A tyrosine, set on a helix among small and aliphatic side chains, is the landmark of the site considered here. The target is a replication protein A 14 kDa subunit-like protein from Deuterostomia, and the binder is a 69-residue minibinder built around two helices.

Target sequence: MAEGQANPRVNASMLPRYEGCLVNLLGKVKSVDQNGTSFVLTSTDNIDIEILLPESLEDSVEGITEVIGSVCPNPRQINCHQYVNHGDIDMDLSLYDEAVKLSHEHEKFFPIMKTNSDNQ

Starting binder: MSEIEELKELFKKLFKKFKKLAKRYKDPEIINFLFVDLMENFAEAFDDEKKKELAEEVKEEVLKEYFKQ

Structure prediction before any mutation:
């Protein structure tokens, strides 16, 4: 399809606009379900998002985590395709949120519809 | 205004914010990494190969300035 590998970086407030689309959501892990089939990620704009996993976790997930996944019809849930656990690092997530908001002013860089690569 | 000019403006705003924040930390490595990562993601978001090449040139120029100090 498209040669670009980047999925749009978003905060939680943006998720309703991205239903069915792949996004990159960064946040801090708040809790992990006892079954290991989901975890709660607190977004950079302080909204809890449930990350649904296709398989139970074998490893711990904690700290700053990036999630690449598709936004569910419930925009407080994401079907996880990939995640990168950065661990317990000291990062000012409010700065990241400001950066994401600035990028939203330029949303032509991040096409929402990913059915194909044509612009017509 | 072209999409490349809009990217330059976005990078300028991010530069100011990230550089200011990095100065507040004794070890700003993760802050600088995030700045680089965000710029890479924005530059790679273009769907046209010529625009991607131009965005890459802008990104490299901005990163050169960011790490100059």

Every structure and binding outcome described here is a computational prediction, not a measurement. Each trial edits the best design so far, called the reference, which at the outset is the starting binder. Edited positions are always the binder's.

Introducing L to F at position 38, in the second helix, is predicted to raise binding. The starting binder has no reliable placement on the target, whereas the variant docks with F38 against the target's R9, V100 and the landmark tyrosine, Y96. The larger, flat ring probably fills this mostly nonpolar patch better than leucine. The variant becomes the reference.

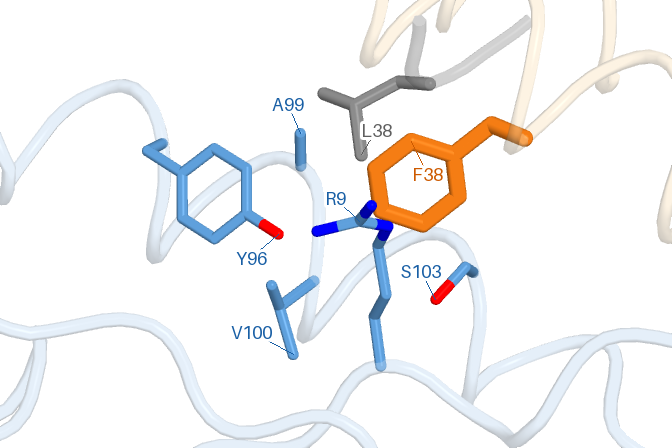
L to F at position 38 beside target R9, Y96, A99, V100 and S103, with the old side chain gray, the new one orange and target residues blue. Only one of the repeated predictions is pictured each time, with dashes for its possible hydrogen bonds; a bond that most other predictions lack is treated as absent in the text.

In terms of predicted binding, L to W at position 10 with N to I at position 41 is a step backward. In the reference, L10 of the first helix rests against target L102 and H106, while N41 of the second only grazes A6 and N7. The variant cannot be placed reliably. Tryptophan may be too bulky here, but the two effects cannot be separated. Both edits are dropped.

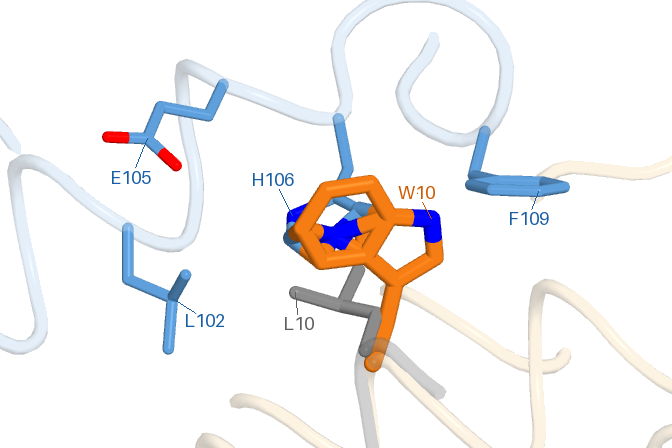
L to W at position 10, near target L102, H106 and F109.

Here is what Y to L at position 25 does to this binder: it raises predicted affinity. In the loop between the helices, Y25 lies against target D90 and M91 and hydrogen bonds to the backbone of D90 and D92. L25 gives up those bonds and meets I89 and D90. The binder's K17 and K20 also gain contact with target A99 and L95, so the smaller residue may let the first helix settle closer. The edit is kept.

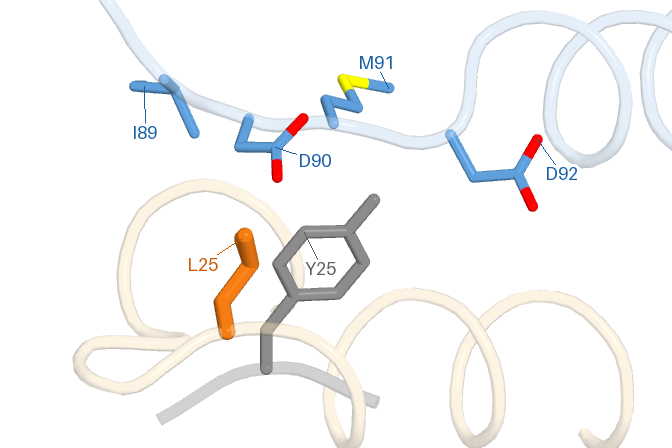
Y to L at position 25, beside target I89, D90, M91 and D92.

Judged against the reference, the variant with L to G at position 14 and A to V at position 45 has a far looser predicted hold, and is discarded. L14 sits against target A99 and L102, while A45, in the second helix, just brushes A6 and P111. After the edits, no dependable binding mode remains. Glycine removes a nonpolar contact and tends to destabilize helices, though the valine may contribute too.

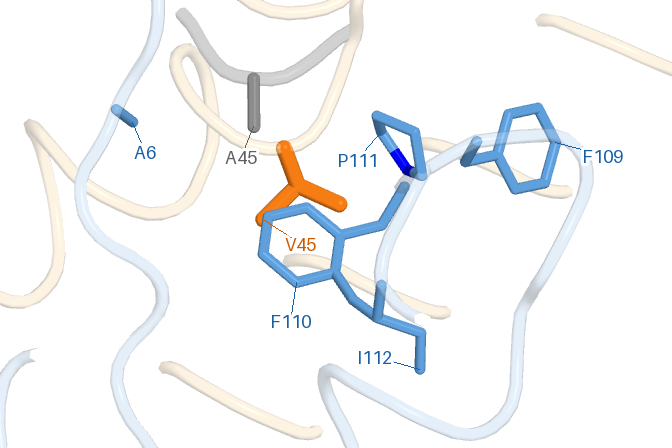
A to V at position 45, overlaid on the reference pose near target A6, F109 and P111.

E to L at position 6 greatly weakens predicted binding. Early in the first helix, E6 forms a salt bridge with target K108 and leans on F109. With leucine, the binder has no well-defined position. Leucine could offer F109 a nonpolar surface but cannot pair with lysine, which suggests that the charge matters. E6 stays.

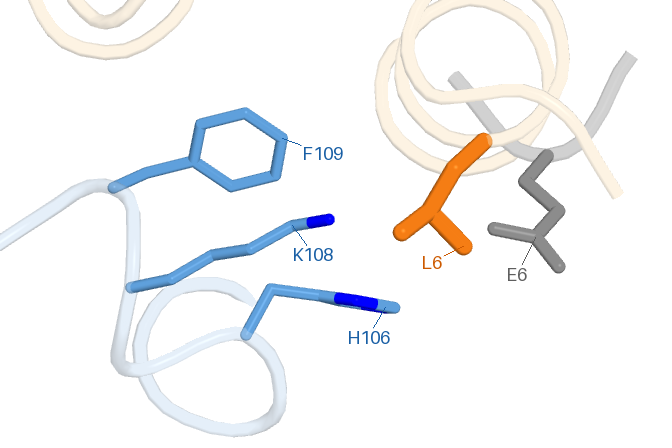
E to L at position 6, near target H106, K108 and F109.

Adding F to T at position 38 and D to W at position 47 should make binding much weaker, according to the prediction. F38 covers target R9, V100 and S103, while the loop residue D47 has no lasting contact. The variant docks unreliably and is dropped. Trading the ring for a small polar side chain is the likelier cause, although this trial does not isolate it.

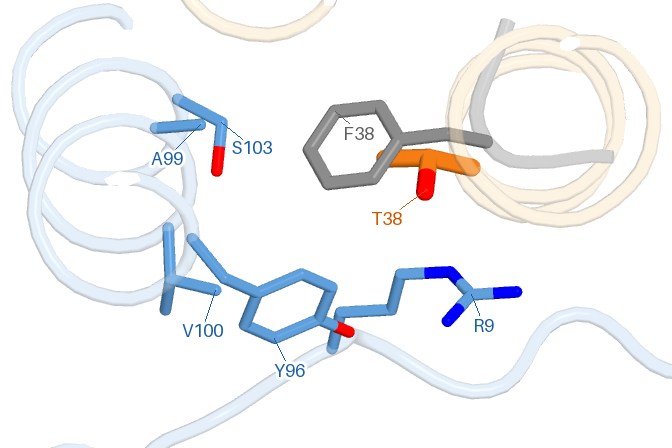
F to T at position 38, near target R9, Y96, V100 and S103.

Introducing R to Y at position 24 and L to E at position 25 is predicted to lower binding sharply. R24, at the end of the first helix, makes a salt bridge with target D92, and L25 touches I89 and D90. The variant's placement is uncertain. Together the edits remove a positive charge and add a negative one beside two aspartates, which plausibly causes repulsion. Neither is kept.

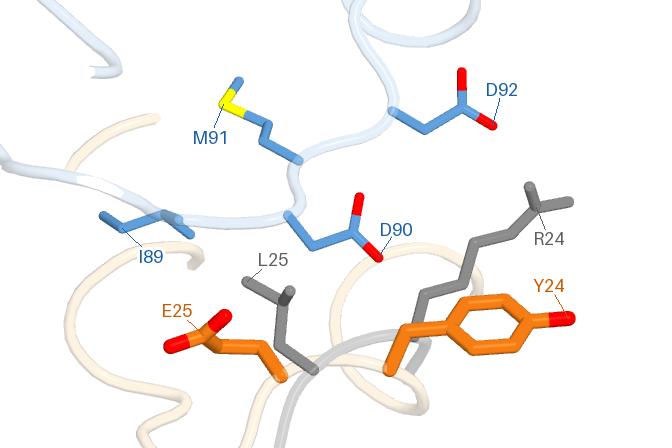
R to Y at position 24 and L to E at position 25, overlaid on the reference pose near target I89, D90 and D92.

For modelled binding, L to M at position 21 with R to K at position 24 is an improvement over the reference. In the first helix, L21 contacts target D92, L95 and Y96, and M21 keeps only the last two. K24 retains the salt bridge to D92 without arginine's additional packing. Elsewhere, binder E6 gains contact and a hydrogen bond with target H106, while binder K17, F18 and F38 lose touch with L95, Y96 and S103, respectively. Flexible methionine may fit more easily, but neither edit can take the credit alone. Both are carried forward.

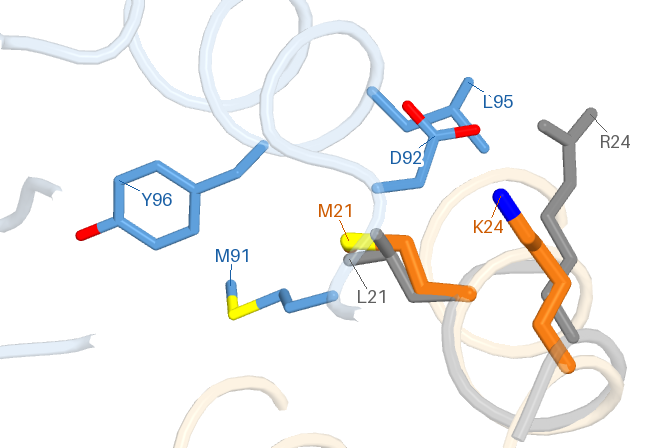
L to M at position 21 and R to K at position 24, beside target D92, L95 and Y96.

With M to V at position 21 and L to K at position 34, predicted affinity falls steeply. M21 lies against target L95 and Y96, and L34, in the second helix, against M91 and Y96. The variant finds no convincing placement. Valine may be too short, and lysine brings a charge into nonpolar surroundings, so either could spoil the fit around the tyrosine. The reference stands.

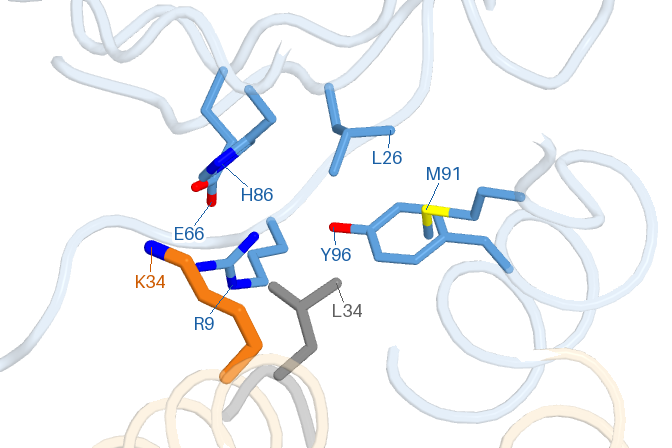
L to K at position 34, overlaid on the reference pose near target L26, M91 and Y96.

The variant with F to K at position 38 has a much looser computed grip than the reference. F38 nestles among target R9, Y96, A99 and V100, and with lysine the docking becomes unreliable. The edit probably costs twice, removing the ring and putting a positive charge near R9. It is not kept.

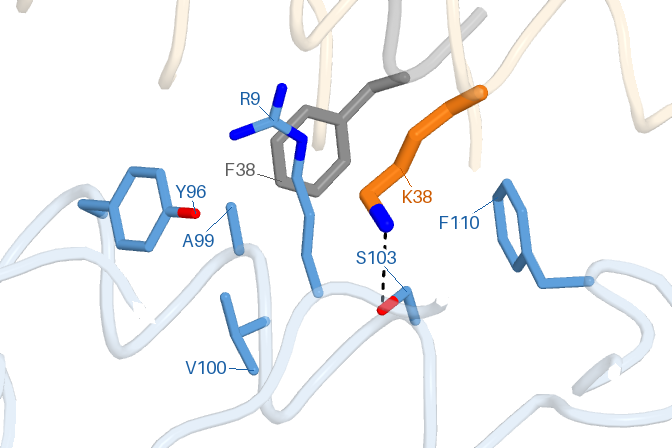
F to K at position 38, near target R9, Y96, A99 and V100.

K to P at position 20 weakens modelled binding. K20 lies along target L95, whereas proline makes no persistent contact. Binder M21 trades Y96 for D92 and F38 regains S103, but the K24 salt bridge and the hydrogen bond from E6 to H106 disappear. Proline likely distorts the first helix, which would explain such distant losses. K20 stays.

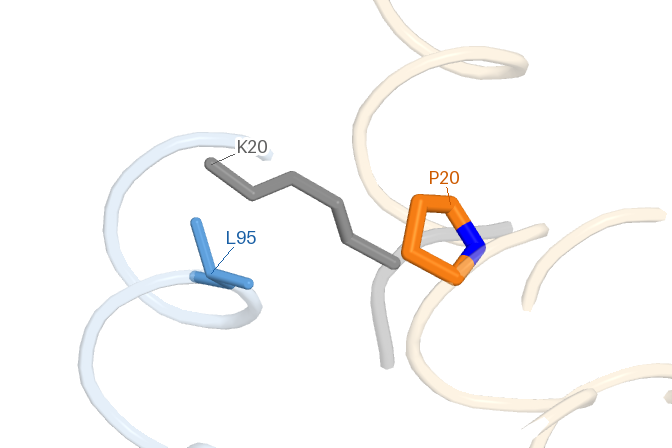
K to P at position 20, near target L95.

Adding I to L at position 30, in the second helix, is expected to make binding tighter. Both side chains meet target H86 and I89, and the only other change is slightly less contact between binder E6 and target H106. The contacts do not explain the gain, though leucine's greater preference for helices may help. This variant becomes the reference.

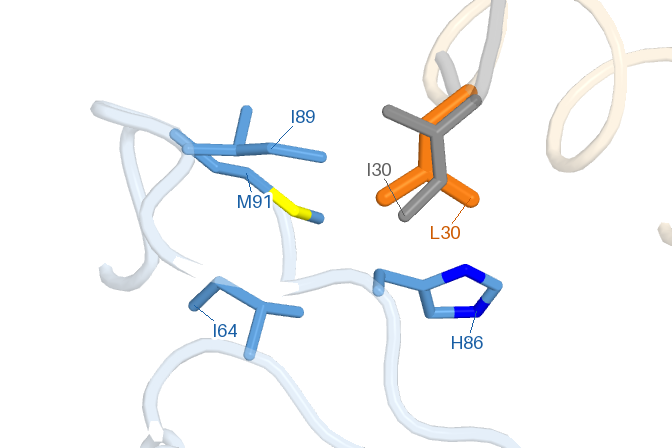
I to L at position 30, beside target I64, H86, I89 and M91.

Introducing F to V at position 38 is predicted to lower binding drastically. The ring's contacts with target R9, Y96, A99 and V100 give way to an ill-defined complex. Valine is nonpolar, like the original leucine, so hydrophobicity alone appears insufficient without phenylalanine's size and shape. F38 stays.

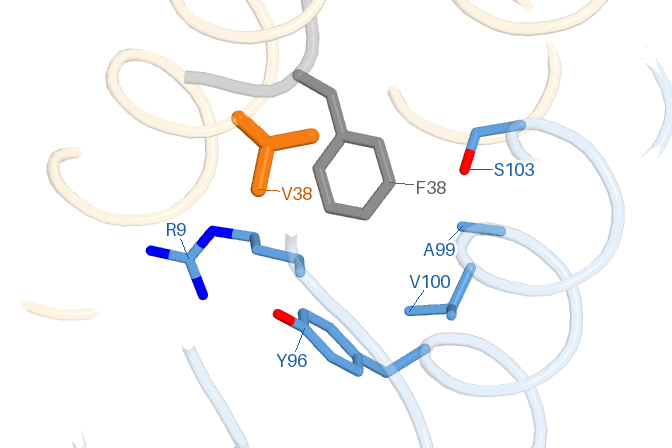
F to V at position 38, near target R9, Y96, A99 and V100.

In predicted binding, K to F at position 17 is a long step backward. Midway along the first helix, K17 touches target E98 and A99 and forms a salt bridge with E98. F17 keeps both neighbors and adds L102, but loses the charge pair. The extra nonpolar contact seems a poor exchange for it, and the edit is dropped.

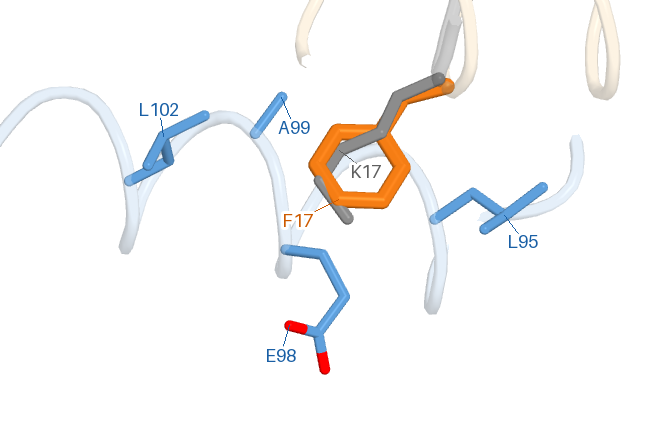
K to F at position 17, beside target E98, A99 and L102.

L to A at position 30 together with F to W at position 42 cuts computed affinity heavily. Alanine loses L30's contacts with target H86 and I89. Farther along the second helix, F42 meets S103, F109 and F110, while W42 misses F109. The binder shifts on the target, and its M21 picks up M91. Lost packing at one end or crowding at the other could be responsible. Neither edit is retained.

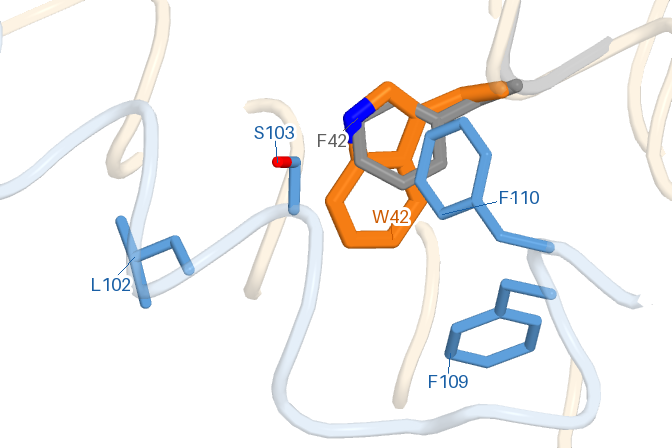
F to W at position 42, near target S103, F109 and F110.

Judged against the reference, the variant with N to R at position 41 has a predicted hold that is neither clearly firmer nor looser. N41 only skims target N7, F109 and P111. R41 reaches A6 and hydrogen bonds to the backbone of N7, but comes close to the positive R9. The gain and the repulsion may cancel, and the reference is unchanged.

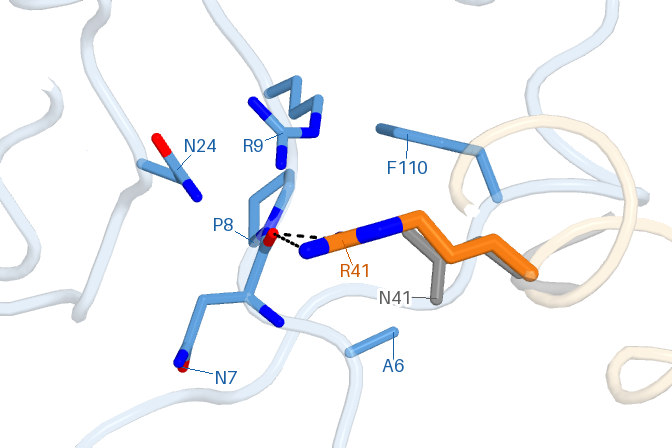
N to R at position 41, near target A6, N7 and R9.

The best design overall carries F38, L25, M21, K24 and L30. It is predicted to bind far better than the starting binder, with a confidently modelled interface.

Final binder: MSEIEELKELFKKLFKKFKKMAKKLKDPELINFLFVDFMENFAEAFDDEKKKELAEEVKEEVLKEYFKQ

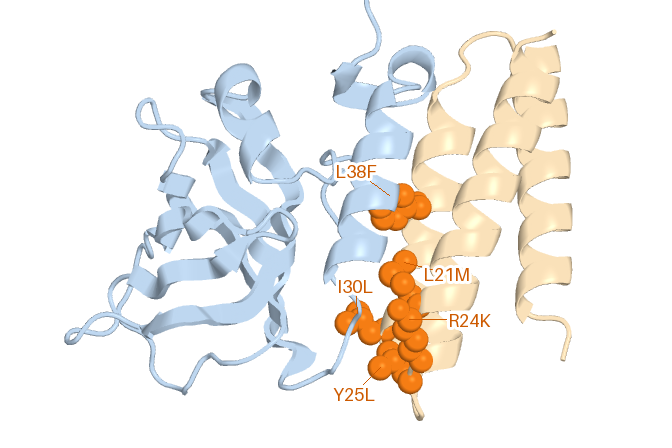
The final complex, with the target pale blue, the binder pale orange and the side chains that differ from the start as orange spheres.

For this target, the predictions favor a nonpolar core around Y96 with matched charges along its edge. The clearest preference is phenylalanine at binder position 38, against target R9, Y96, A99 and V100, where leucine, valine and lysine all do worse. Leucine is favored at binder positions 25 and 30, near target D90, I89 and H86. Binder M21 and L34 flank Y96, L10 and L14 cover L102, and F42 meets F109 and F110, although these positions are tested only in paired edits.

At the edge, the predictions favor glutamate at binder position 6 for target K108 and lysine at 17 for E98. A positive residue at 24 pairs with D92, while position 41 accepts either asparagine or arginine. They argue against trading salt bridges for hydrophobic bulk and against proline within the first helix. Less certainly, they also disfavor shrinking or charging the core, crowding it with tryptophan, and placing an acid beside the target's D90 and D92.